The binder covers a surface of an NlpC/P60 family protein from the Terrabacteria group that takes in part of a helix, several strands and the loops around them. Much of this surface is hydrophobic, with polar side chains and exposed backbone alongside. The binder is a nanobody of 116 residues, and both chains are numbered sequentially rather than by an antibody scheme.

Target sequence: MQYLGVPYVWGGSSPRGFDCSGLVSYVFAQIGVSLPHSSYSQFGMGTPVSISQLQAGDLVFFTGASHVGIYIGGGQFIHAPHTGDVVKISSLSGYYSSNFAGGRRI

Starting binder: QVQLVESGGGLVRTGGSLRLSCAASGSISRLNFMKWYRQAPGLQREWIATIINPSTIKYASSVEGRFTGSRENEETVYLYLNNLEPEDTAVYYCEVIDILSGEKYWGQGTQVTVSS

Every structure and effect on binding here is a computed best guess, and none has been measured. Each design is made from, and compared with, the best one so far, called the template. Mutations are always in the binder.

Does the T56→S design bind more tightly than the starting binder? Yes, it is predicted to. In CDR2, threonine only grazes the target's R105 and I106, whereas serine rests against R105 and hydrogen-bonds to the I106 backbone. Shedding a methyl group may let the loop settle closer. The binder's N53 also gains a hydrogen bond to target D58, although CDR3 loses bonds to the target's N-terminus. This design becomes the template.

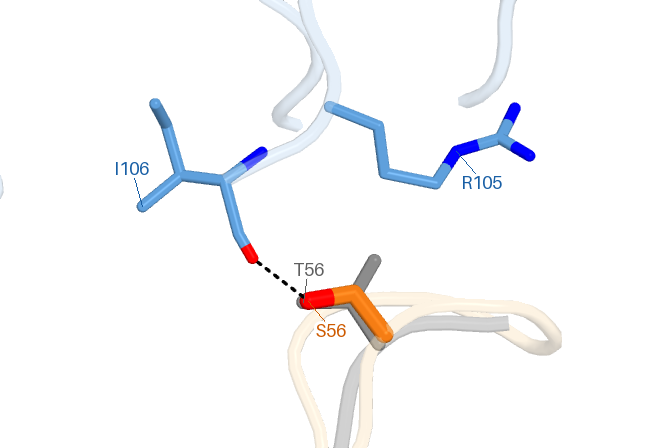
T56→S beside target R105 and I106, with the old side chain gray, the new one orange and target residues blue. In every panel, a dashed line is a polar contact in that particular model; the text goes by what most predictions agree on, which may be fewer bonds.

Consider K35→W. Does it raise, lower or preserve binding? It lowers predicted binding. The lysine, at the end of CDR1, hardly reaches the target's I31, while tryptophan lies against it. That added contact does not explain the loss, though the bulky ring may fit poorly among its neighbors. K35 stays.

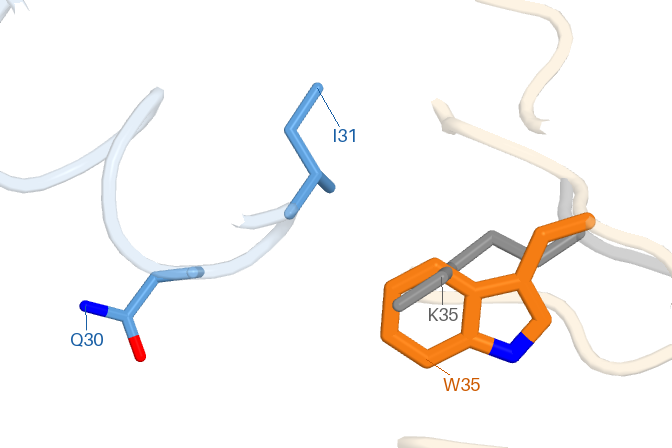
K35→W with target Q30 and I31.

What is the likely effect of T50→F/I99→L? Likely a large loss in binding. At CDR2 position 50, phenylalanine meets the target's I31 as threonine does. In CDR3, leucine keeps isoleucine's contact with target V27 but loses Y3. The binder's F33 and L100 also lose hydrophobic contacts, suggesting a disturbed fit that cannot be assigned to either mutation alone. Neither is kept.

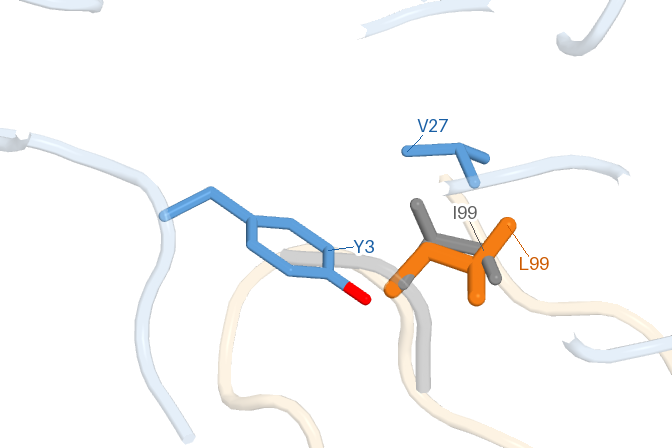
I99→L with target Y3 and V27.

Would S55→G/G102→S make a stronger or a weaker candidate? Neither; it seems equivalent in the prediction. Glycine in CDR2 gives up serine's hydrogen bonds to the target's Q55 and R105, while the new CDR3 serine gains one to target Q2. The changes may cancel, or both may matter little. The template is unchanged.

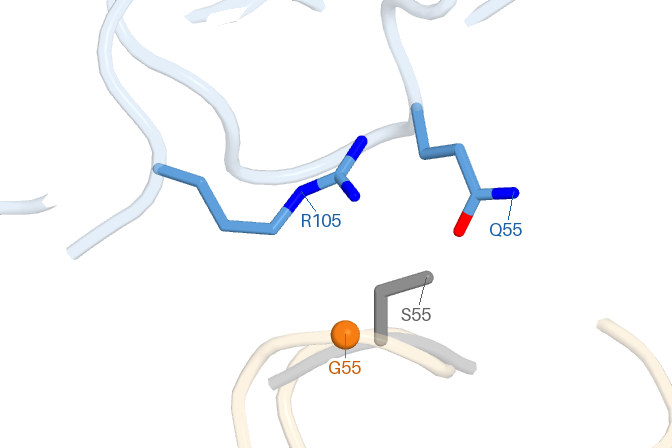
S55→G with target Q55 and R105.

Is N53→H/S101→V an upgrade over the template? No, it is predicted to be a large downgrade. In CDR2, histidine keeps the hydrogen bond to the target's D58 but loses asparagine's bond to the A56 backbone, leaning toward G57 and R105 instead of Q55. The binder's S55 loses its bonds to Q55 too. Position 101 only brushes the target either way, so the disrupted polar network is the likelier cause. Both mutations are dropped.

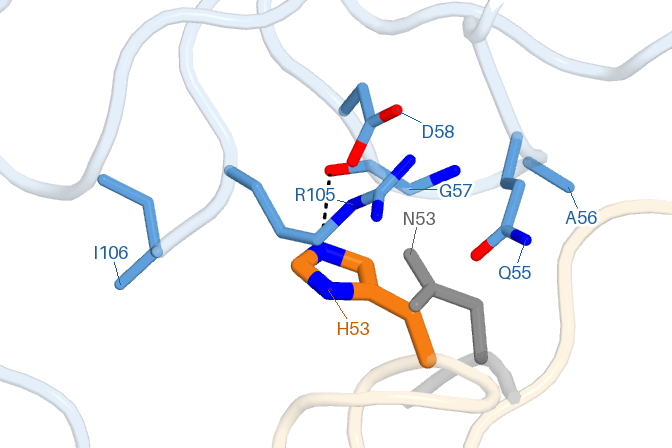
N53→H among target Q55, A56, G57, D58, R105 and I106.

Does the F33→V/S56→T design bind more tightly than the template? No; predicted binding is much weaker. In CDR1, phenylalanine spans V27, F28 and I31 on the target's helix, while the shorter valine reaches just I31. Restoring threonine at 56 undoes the earlier gain and withdraws from target R105 and I106. Both probably contribute, and neither is kept.

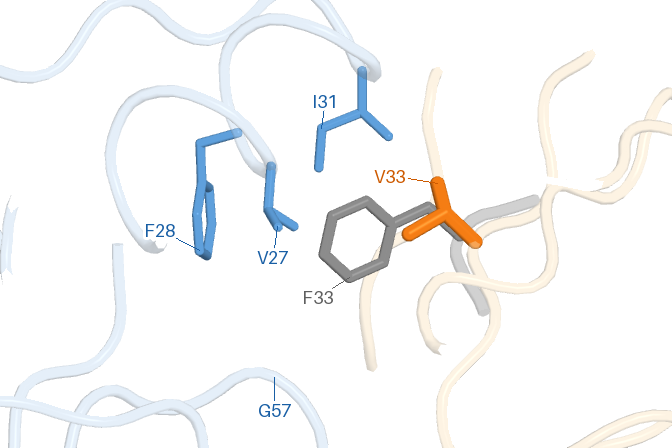
F33→V with target V27, F28, I31 and G57.

Consider R30→G/S56→N. Does it raise, lower or preserve binding? It sharply lowers computed binding. The CDR1 arginine lies along the target's I72 and hydrogen-bonds to Q76 and the G73 backbone, all of which glycine forfeits. Asparagine at 56 still touches target R105 but lacks the bond to I106. Losing arginine looks the more costly change, though it is not tested alone. The template stands.

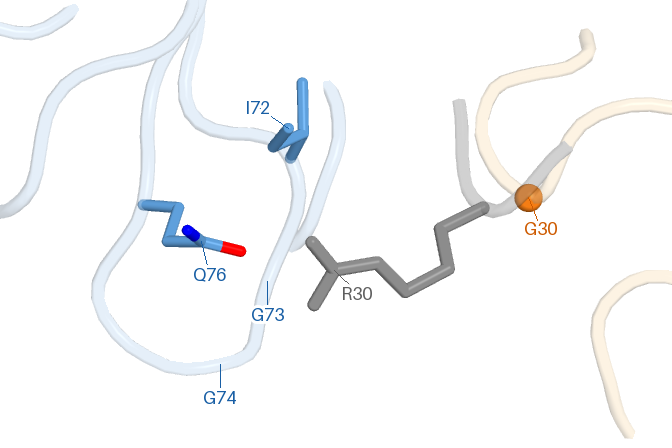
R30→G with target I72, G73, G74 and Q76.

What is the likely effect of P54→S/G102→M? Likely no real change in binding. In CDR2, proline leans on the target's Q55, and serine hydrogen-bonds to it instead, while the neighboring binder S55 loses its backbone bond there. Methionine in CDR3 spreads over target M1, Q2, Y3 and P15, where glycine makes little contact. The extra buried surface brings no net predicted gain, and the pair is set aside.

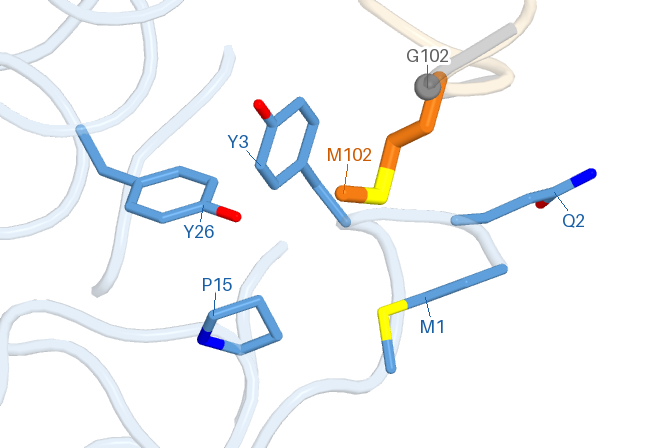
G102→M with target M1, Q2, Y3, P15 and Y26.

Would I28→L/P54→A make a stronger or a weaker candidate? Stronger, the prediction suggests. Position 28 in CDR1 has no lasting target contact with either side chain. Alanine at 54 has the backbone NH that proline lacks, and its backbone takes over the hydrogen bond to target Q55 from binder S55. Serine makes a similar swap in the previous design without a gain, so the contacts leave the improvement unexplained. Both mutations enter the template.

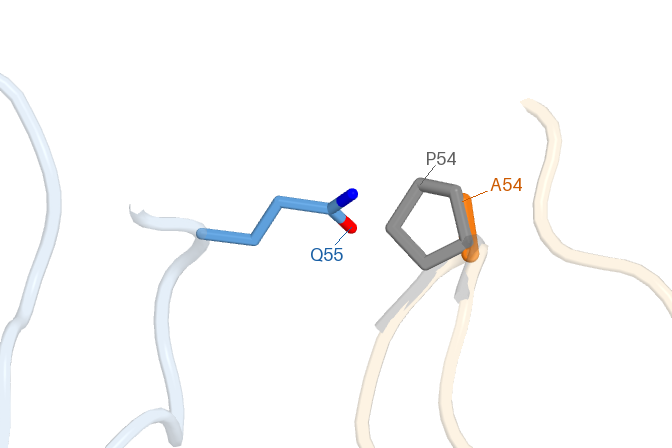
P54→A beside target Q55.

Is T50→L an upgrade over the template? Yes, it is a predicted upgrade. Both side chains touch the target's I31, but leucine is longer and wholly nonpolar, which probably suits that exposed isoleucine better. The binder's I97 now touches I31 as well, extending the hydrophobic cluster around it. L50 is carried forward.

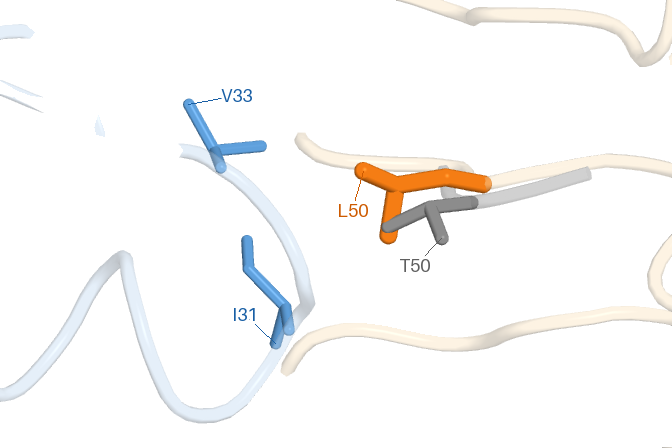
T50→L with target I31 and V33.

Does the L50→N/S55→V design bind more tightly than the template? No; modelled binding is far weaker. Asparagine still touches the target's I31 and adds a hydrogen bond to its backbone, but it puts a polar group into the hydrophobic cluster, and binder I97 shifts from I31 to Q30. Valine at 55 stays against target R105 but loses the bond to Q55. Either could contribute, and both are discarded.

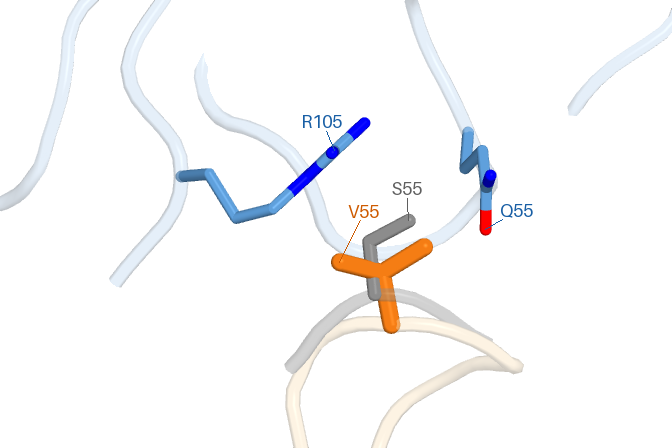
S55→V with target Q55 and R105.

Consider S55→A. Does it raise, lower or preserve binding? It preserves predicted binding. Alanine keeps the contact with the target's R105 and gives up the hydrogen bond to Q55. The serine hydroxyl therefore seems dispensable, perhaps because water serves Q55 equally well. This hints that the previous loss comes from N50 or from valine's branching. With nothing gained, S55 stays.

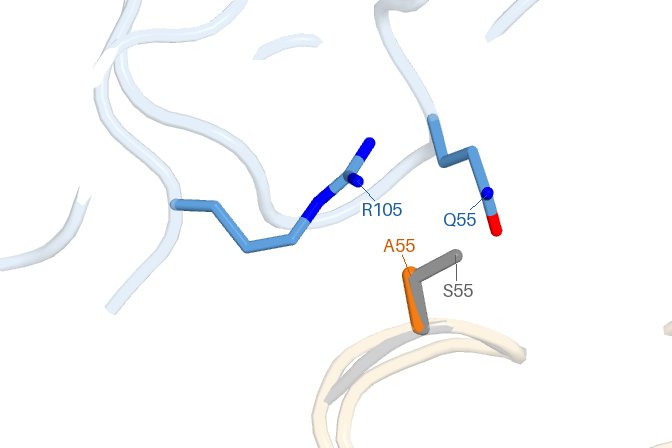
S55→A with target Q55 and R105.

What is the likely effect of F33→W? Likely a large loss in binding. Tryptophan keeps phenylalanine's contacts with the target's V27 and I31 and adds F28, but binder I97 loses its hold on I31. The larger ring may crowd a space that phenylalanine already fills. F33 is retained.

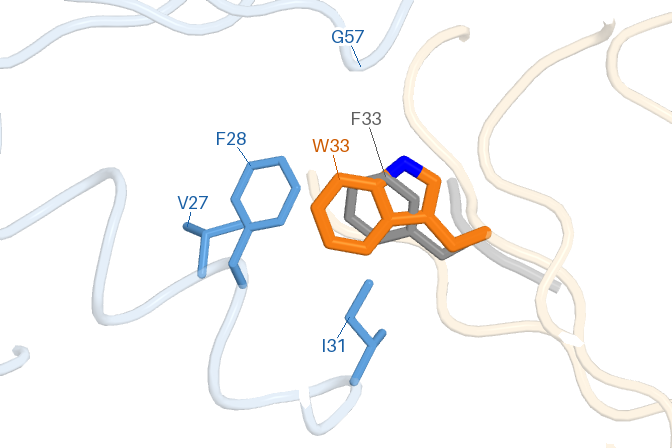
F33→W with target V27, F28, I31 and G57.

Would I99→L/S101→K make a stronger or a weaker candidate? Weaker, going by the prediction. Leucine touches the target's Y3 and V27 just as isoleucine does, and lysine, like serine, only skims the target's N-terminus. The contacts offer no clear reason. Both designs containing L99 fare worse, so isoleucine's shape may matter, but each carries a second mutation. The template is kept.

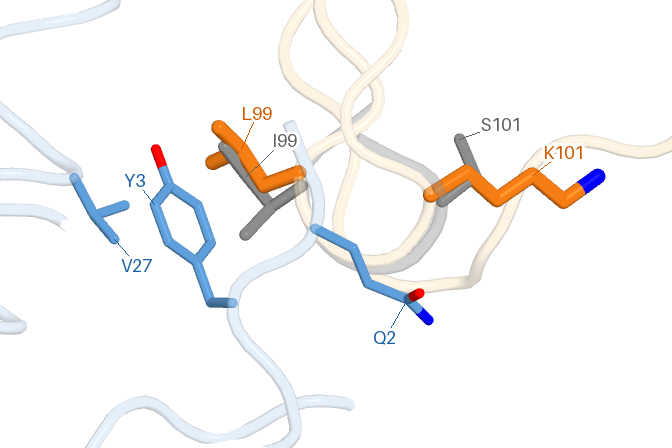
I99→L/S101→K with target Q2, Y3 and V27.

Is S56→I/L100→I an upgrade over the template? No, it is a large predicted downgrade. In the template, S56 rests against the target's R105 and L100, in CDR3, against I72. The new design cannot be placed reliably on the target, so its contacts are unknown. Isoleucine branches near the backbone, as the less favored threonine does at 56, and could be awkward at either site. Neither mutation is kept.

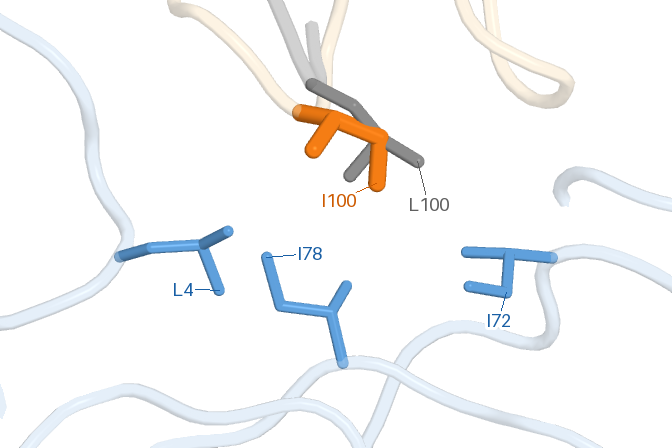
L100→I with target L4, I72 and I78.

Does the M34→R/L50→T design bind more tightly than the template? No; it is expected to bind much more weakly. Threonine still meets the target's I31 but reverses the favorable leucine mutation. Neither residue at 34 makes a persistent target contact. This CDR1 position usually points into a nanobody's core, where a charge could unsettle the loop. The pair is rejected.

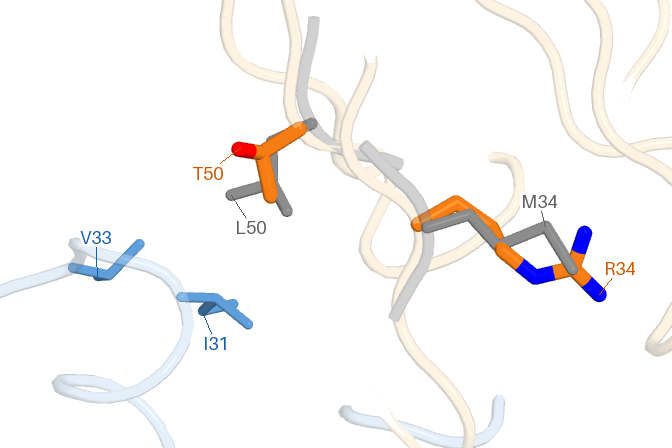
M34→R/L50→T with target I31 and V33.

Consider L100→A. Does it raise, lower or preserve binding? It greatly lowers predicted binding. Leucine reaches the target's I72, while alanine falls short and only brushes Q2 and Y3. Since this is the sole mutation, the lost hydrophobic contact is a likely cause. L100 stays.

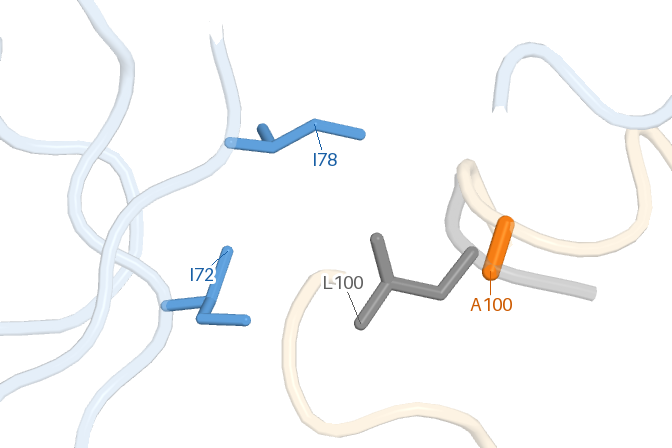
L100→A with target I72 and I78.

The best design overall is I28→L/T50→L/P54→A/T56→S. It is predicted to bind far better than the starting binder, and its interface is modelled with confidence.

Final binder: QVQLVESGGGLVRTGGSLRLSCAASGSLSRLNFMKWYRQAPGLQREWIALIINASSIKYASSVEGRFTGSRENEETVYLYLNNLEPEDTAVYYCEVIDILSGEKYWGQGTQVTVSS

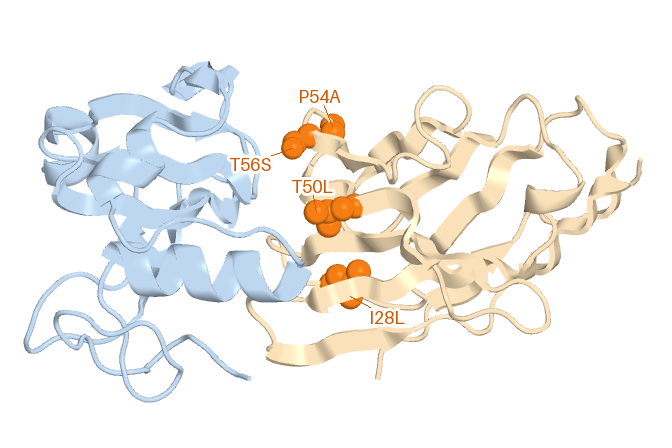
The whole final complex, with the target pale blue, the binder pale orange and side chains that differ from the start as orange spheres.

What does this target want from a binder? The predictions favor well-fitted hydrophobic side chains on two patches. The target's helix, at V27 and I31, is covered by binder F33, L50, I52, I97 and I99, with phenylalanine preferred to tryptophan at 33 and leucine to threonine at 50. Target I72 is covered by binder L31, L100 and the long side chain of R30, which also hydrogen-bonds to G73 and Q76.

Along the target's polar edge, the predictions favor compact CDR2 residues: N53 bonding to A56 and D58, alanine at 54, serine or alanine at 55, and serine at 56 beside R105. The binder's K58 bonds to the target's I106 backbone throughout the step from start to finish, though it is never mutated.

They argue against tryptophan at binder positions 33 and 35, alanine at 100 and threonine at 56. Paired mutations suggest, less firmly, avoiding a shortened R30 or F33, histidine at 53, leucine at 99, a polar or aromatic residue at 50, and a charge at 34. Extra contact with the target's N-terminus shows no net benefit, and fit appears to matter more than added contact.